# Nanobody variants against a DUF2237 protein

The target is a DUF2237 domain-containing protein from Alphaproteobacteria.

Target sequence: MPTDREDDSRPGRAPSRNVLGGKLSPCSTDPVTGFFRDGCCNTGPMDTGSHTVCAVMTAEFLAHSKYLGNDLSTPRPEFRFPGLKPGDRWCLCAARFLQAHEEGVAPQLLLGATHERALDIVPLEVLRAYAMEDPEPERR

Starting nanobody, numbered sequentially: EVQLVESGGGQVETGGSLRLSCQASGSISSIRSMAWFRQRPGKEREFVATIQFEFDIITYGSSVKGRFTISRDNAKSTVYLQMNSLKPEDTAVYYCYAQLVGSESWGQGTQVTVSS

In silico complex, binder last:
């Protein structure tokens, strides 16, 4: 049943915020990323992995992940995972990003597209150290 | 736009040592980390060692840990790979890699051959 509210957003729903306190920008629609596969690093209680960090893949991160047995380059269609290559943007689990940082192989990231809940796991100073300029988000 | 040039490769007997150098030029202030990769005959390129500049974090691949040491010259944008206790399975082309803000760069590689 539609609510009795007018044709506006539901009362009490705030737009998702990034780690800088601004509105969460899209991460990627090619490949389509996000826990909800909506192109944004949105999260919720069901997202136990906290897929909140909009990471920009690097050859170093991908090679190290493969070495550790976490092959991010091979498609896994059953998980709607297309396989990643350097330059692709992806909503990475915050704990995986922190682990990569602790091993000196963290990918780059876009702060404007990184959900504020990433701060529950990764300190802002660490996130800033891997930030790159956030290009104009995809339109539409 | 960073150019990377490796040097120091060559032939050495098992148990020997070599020191590789990678000199970066161009926009070197944008480098966030430098690393070594290698490609063994018939294998894919694999991670060897990295040094992350801001936090001074160093990580090694398990097959080289304890035998190889990565280091950096503060003044000269040069990264070294000291390779000790070399084994025939270390025979490979060794590539220097740099992660820059927004991009990555690779060297052309230097051959290391470890004879029995």
């Amino acid at each position: 049943m539609p609510t009795d509210r007018e044709d506006d957003s539901r009362p009490g729903r705030a737009p998702s915020r990034n780690v800088l306190g601004g509105k969460l920008s899209p991460c990627s629609t090619d490949p389509v990323t996000g826990f909800f596969r909506d192109g944004c690093c949105n999260t919720g209680p069901m997202d136990t992995g906290s897929h909140t960090v909009c990471a920009v893949m690097t050859a170093e991160f991908l090679a190290h992940s493969k070495y550790l047995g976490n092959d991010l380059s091979t498609p896994r269609p059953e998980f709607r995972f297309p396989g990643l290559k350097p330059g692709d943007r992806w909503c990475l689990c915050a704990a995986r990003f922190l682990q990569a940082h602790e091993e000196g192989v963290a990918p780059q990231l876009l702060l404007g597209a990184t959900h504020e809940r990433a701060l529950d796991i990764v300190p802002l100073e660490v996130l800033r150290a891997y930030a790159m300029e956030d290009p104009e988000p995809e339109r539409r | 736009e960073v150019q990377l040039v490796e040097s120091g490769g060559g032939q050495v007997e098992t148990g020997g040592s070599l020191r590789l150098s990678c000199q970066a030029s161009g926009s070197i202030s944008s480098i966030r980390s430098m690393a070594w990769f290698r490609q063994r005959p018939g294998k894919e390129r694999e991670f060897v060692a990295t040094i992350q500049f801001e936090f001074d974090i160093i990580t090694y691949g398990s097959s080289v840990k304890g035998r190889f040491t990565i280091s950096r010259d503060n003044a000269k944008s040069t990264v070294y790979l000291q390779m000790n206790s070399l084994k025939p399975e270390d025979t490979a082309v060794y590539y220097c890699y740099a992660q820059l803000v927004g991009s990555e760069s690779w060297g052309q590689g230097t051959q290391v051959t470890v004879s029995s």

All structures and effects of sequence changes were inferred by computation rather than measured.

## 1. G102L

G102L in the binder's CDR3 was predicted to reduce affinity sharply. The glycine's backbone had hydrogen-bonded to target Q108, whereas the variant had no reliable pose. A branched, nonpolar side chain may have suited this stretch of loop poorly.

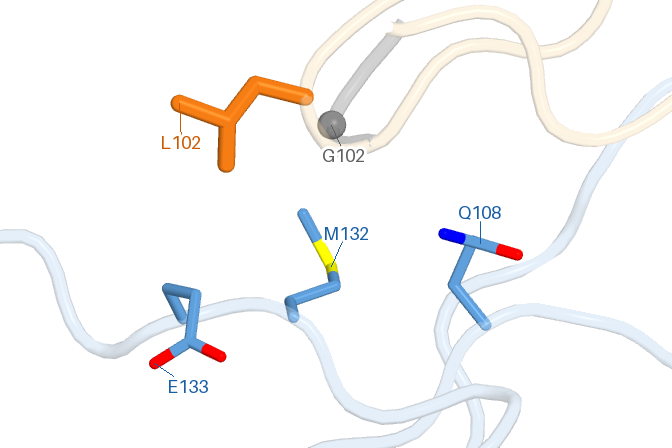
G102L near target Q108, M132 and E133, with the old side chain gray, the new one orange and target residues blue. Dashes in these pictures mark polar contacts in a single prediction; the description keeps to bonds found in a majority of the models.

## 2. V101R

The V101R variant was a stronger predicted binder than the starting design. This CDR3 valine had packed against target M132. Arginine kept that contact and added a hydrogen bond to the target's E133 backbone, probably thanks to its long reach and polar tip. Although binder T59 stopped packing against target E103, the edit was carried forward.

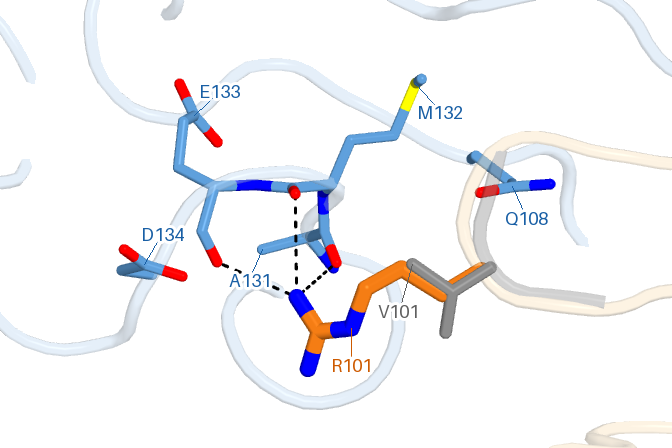
V101R beside target M132, E133 and D134.

## 3. S33F

With S33F introduced in CDR1, predicted affinity fell steeply. Serine had hydrogen-bonded to target E60, and the variant could not be placed with confidence. Phenylalanine removed the hydroxyl and probably crowded the carboxylate.

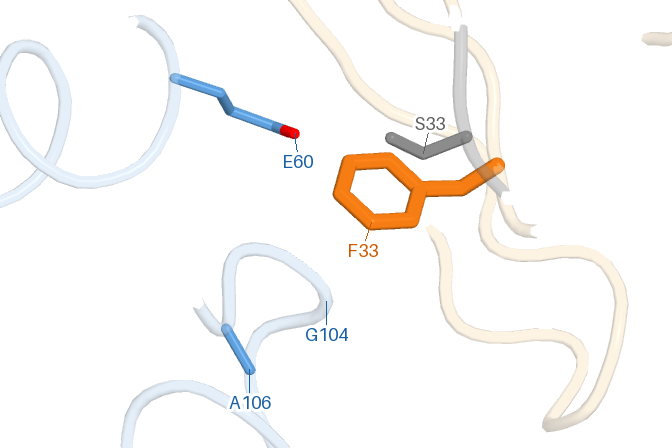
S33F near target E60, G104 and A106.

## 4. T59L and G102S

The computed effect of T59L with G102S was strongly unfavorable, and no dependable pose emerged. Binder T59, in CDR2, had hydrogen-bonded to the target's E103 backbone, which a leucine side chain cannot do. Serine might also have disturbed the backbone bond from binder position 102 to target Q108, so either edit could have been responsible.

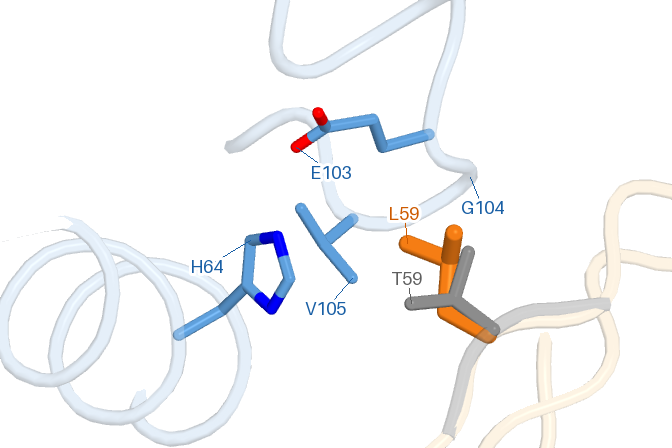
T59L near target E103, G104 and V105, with the variant laid onto the earlier design's pose.

## 5. R32H and S103G

Together, R32H and S103G weakened predicted affinity and left the pose uncertain. Binder R32, in CDR1, had packed against target Y130 and hydrogen-bonded to target Q108 and the backbone of Y130 and A131. Binder S103 had only grazed target Q108. The shorter histidine was the likelier cause, though it was not tested alone.

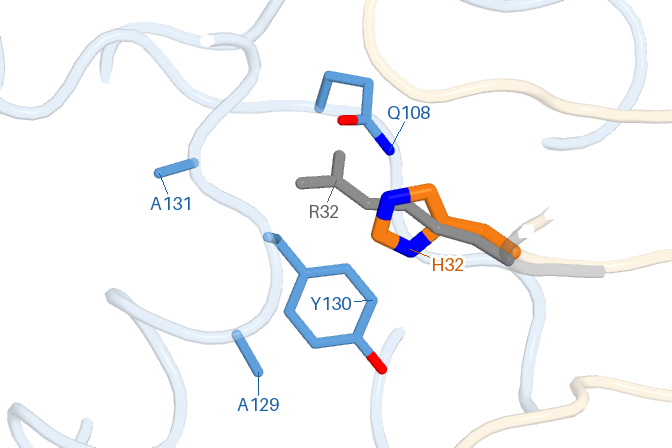
R32H near target Q108, Y130 and A131.

## 6. T50E and T59G

Combining T50E and T59G in CDR2 was a strongly affinity-reducing change in the prediction, with no credible pose. The threonines had hydrogen-bonded to target E60 and the target's E103 backbone, respectively. Both hydroxyls were gone, and the new glutamate may have repelled target E60.

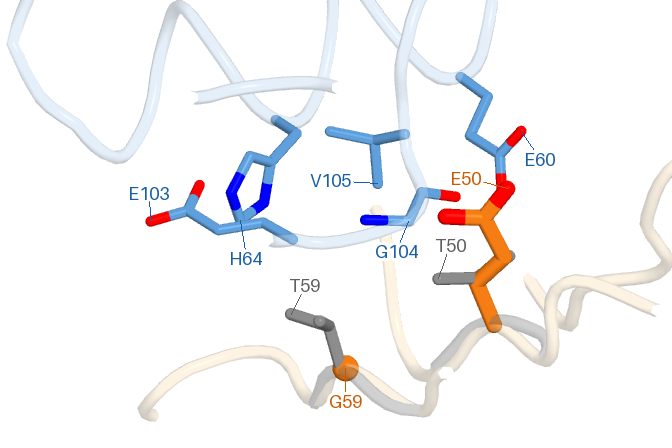
T50E and T59G near target E60 and E103, with the variant laid onto the earlier design's pose.

## 7. T59P

Set against the best design so far, T59P was a weaker predicted binder. Proline traded the hydrogen bond to the target's E103 backbone for packing against target G104 and V105. Binder Q52 gained a bond to the target's G104 backbone, while binder R32 lost its bond to target Q108. The new contacts apparently did not make up for those lost.

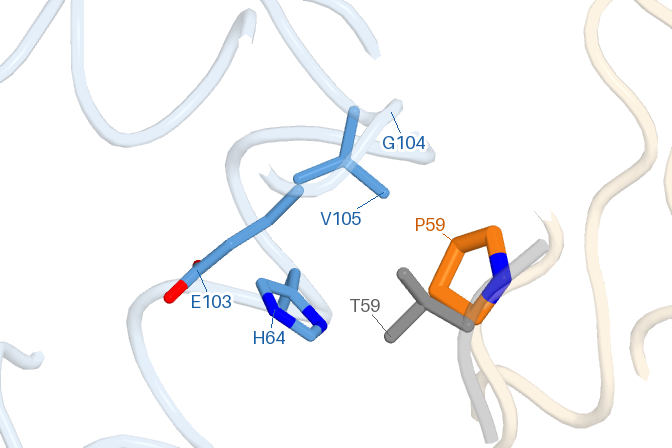
T59P beside target E103, G104 and V105.

## 8. R101G

With R101G, modelled affinity fell. Glycine merely brushed target Q108 and M132, giving up arginine's packing against M132 and its bond to the E133 backbone. Binder R32 also lost its packing against target Y130, and binder Q99 lost contacts with target T58 and E60, suggesting that the arginine had steadied the wider interface.

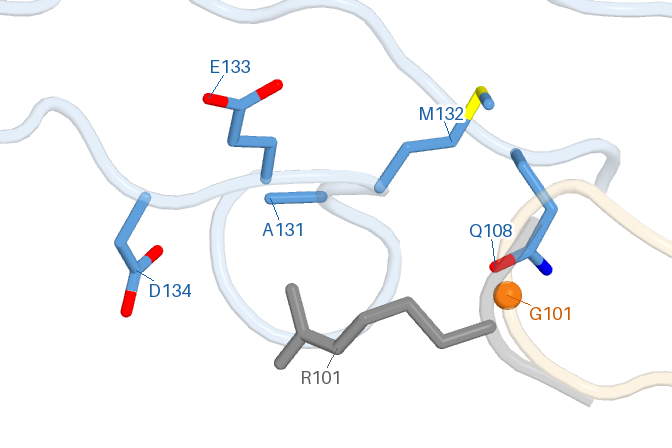
R101G near target Q108, M132 and E133.

## 9. E104D

The predicted effect of E104D in CDR3 was unfavorable. Glutamate had packed against target T58 and A59 and hydrogen-bonded to the A59 backbone, whereas aspartate hardly reached A59. Elsewhere, binder S63 gained a bond to target Y67 and binder Q52 stopped packing against target G104. Since the charge was unchanged, length probably mattered.

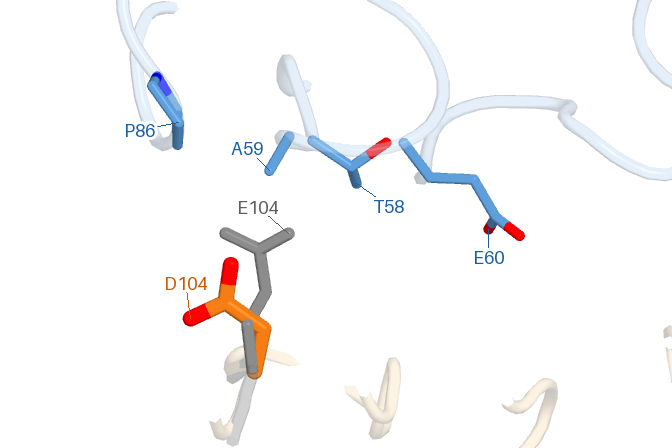
E104D beside target T58, A59 and E60.

## 10. Q52N and E54I

Q52N and E54I, both in CDR2, together improved predicted affinity. Asparagine retained glutamine's packing against target G104 and added a hydrogen bond to target Y130. Isoleucine packed against target A129, which glutamate had scarcely contacted, plausibly because a nonpolar side chain suits alanine's methyl group. Their contributions could not be separated, and both were carried forward.

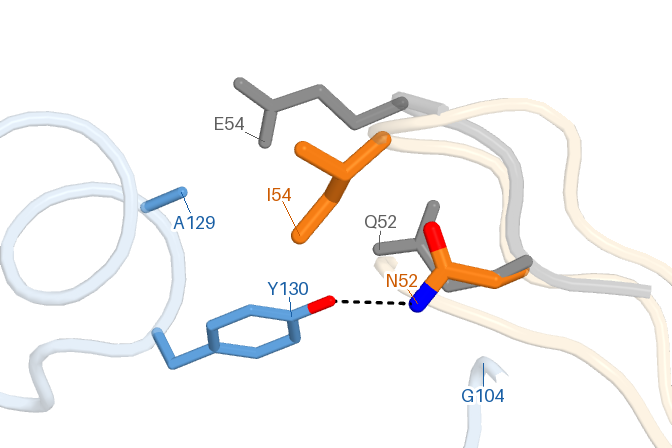
Q52N and E54I beside target G104, A129 and Y130.

## 11. N52W

N52W was predicted to be a severely affinity-reducing change. Asparagine had fitted against target G104 and bonded to target Y130, but tryptophan yielded no trustworthy pose. Its double ring was probably too large for a space that had accepted glutamine and asparagine.

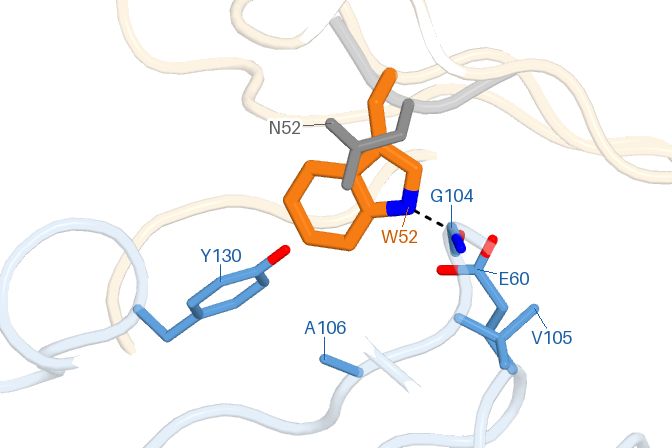
N52W near target G104, V105 and Y130.

## 12. Q99R and R101V

The variant with Q99R and R101V in CDR3 was a far weaker predicted binder than the best design so far. Arginine at 99 still packed against target T58 and replaced glutamine's hydrogen bond to target E60 with a salt bridge, but lost the packing against target Q108. Valine at 101 kept target M132 while losing P135 and the E133 backbone. Binder R32 also lost its hold on target Y130 and A131. A new salt bridge thus did not guarantee a better predicted interface.

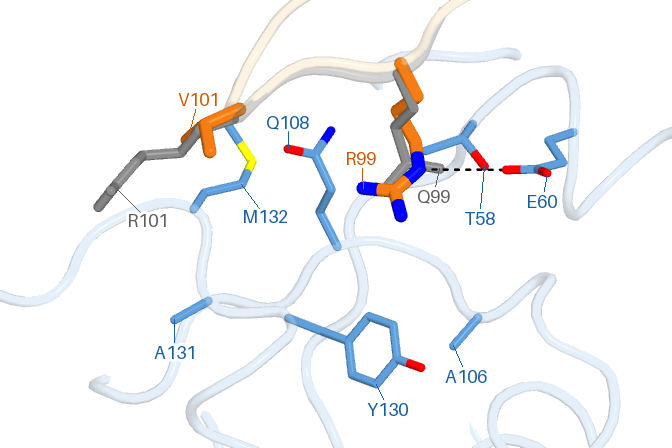
Q99R and R101V near target T58, E60, Q108 and M132.

## 13. S33Y and N52F

With S33Y and N52F introduced, computed affinity dropped sharply and no reliable pose remained. The original residues had hydrogen-bonded to target E60 and Y130, respectively. As with the earlier single aromatic edits at these positions, crowding was a plausible cause.

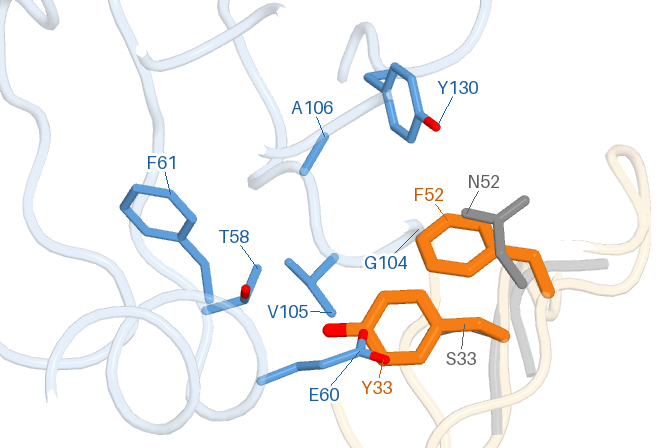
S33Y and N52F near target E60, G104 and Y130, with the variant laid onto the earlier design's pose.

## 14. T50H and E104S

The modelled effect of T50H with E104S was highly unfavorable, and the binder's placement was uncertain. Histidine may have been too bulky to reproduce threonine's bond to target E60. Serine was probably too short to keep glutamate's contacts with target T58 and A59.

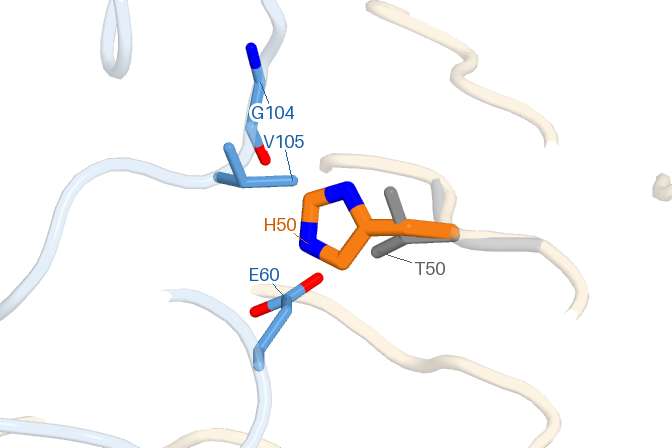
T50H near target E60, G104 and V105, with the variant laid onto the earlier design's pose.

## 15. T50R and E104V

T50R with E104V greatly weakened predicted affinity, again without a dependable pose. Arginine could in principle pair with target E60, but may not have fitted where threonine had bonded. Valine's side chain could not hydrogen-bond to the target's A59 backbone. Neither edit was isolated.

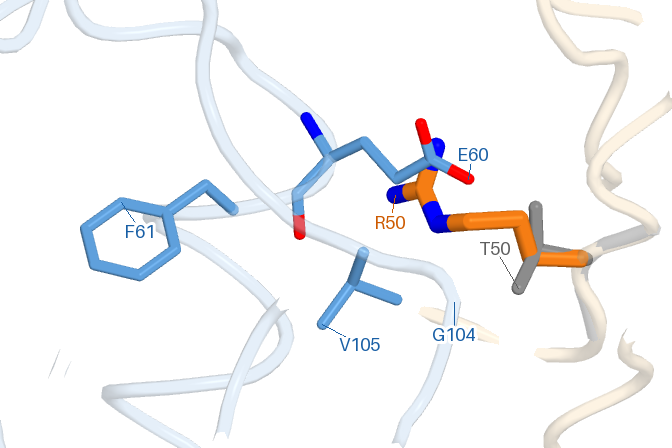
T50R near target E60, F61 and G104, with the variant laid onto the earlier design's pose.

## 16. G102R and S103G

G102R with S103G was predicted to enhance affinity, and both edits were kept. The backbone bond to target Q108 moved from binder position 102 to the new glycine at 103, where serine had made little contact. The new arginine packed against target M132 and bonded to its backbone. Binder R101 switched its backbone partner from target E133 to M132, and binder Q99 gained a bond to the target's A106 backbone. Shifting the glycine may have let the loop accommodate a side chain at 102, though the pair was only assessed together.

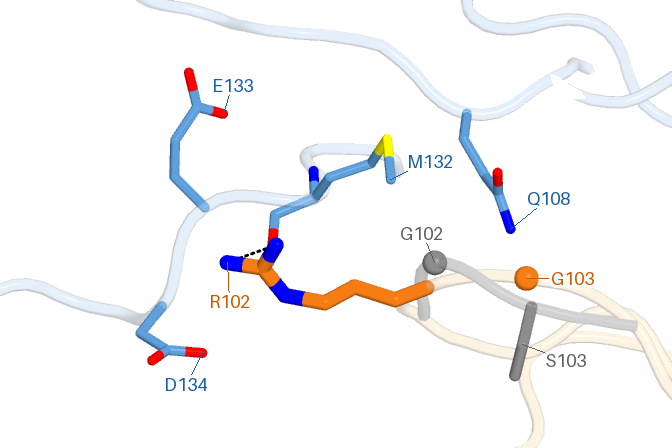
G102R and S103G beside target Q108, M132, E133 and D134.

## What the target wants from a binder

The best design overall carried Q52N, E54I, V101R, G102R and S103G. It had a confidently modelled interface and was predicted to bind far better than the starting nanobody.

Final sequence: EVQLVESGGGQVETGGSLRLSCQASGSISSIRSMAWFRQRPGKEREFVATINFIFDIITYGSSVKGRFTISRDNAKSTVYLQMNSLKPEDTAVYYCYAQLRRGESWGQGTQVTVSS

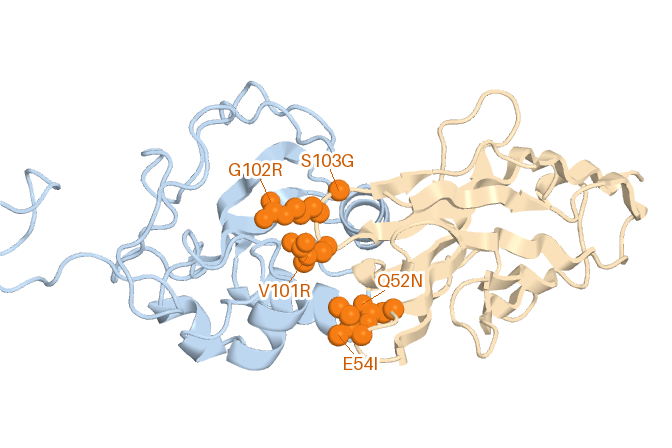
The final complex, with the target pale blue, the binder pale orange and side chains that differ from the start as orange spheres.

The predictions favor compact hydroxyl side chains at binder positions 33 and 50 and glutamine at 99, all hydrogen-bonding to target E60. They also favor side chains that bond to exposed target backbone: binder R32 to target A129–A131, binder T59 to target E103, and a full-length glutamate at binder 104 to target A59.

In CDR3, they favor arginines at 101 and 102 against target M132, with the first also forming a salt bridge to target D134, followed by a glycine bonding to target Q108. In CDR2, they favor a modest amide at 52 against target G104, and nonpolar I54 and F55 against target A129 and Y130.

The predictions argue against aromatic rings at binder positions 33 and 52, leucine at 102 beside S103, shortening R101 or E104, and proline at 59. Replacing binder R32, T50 or Q99 also fared poorly, although those edits were only tried alongside others.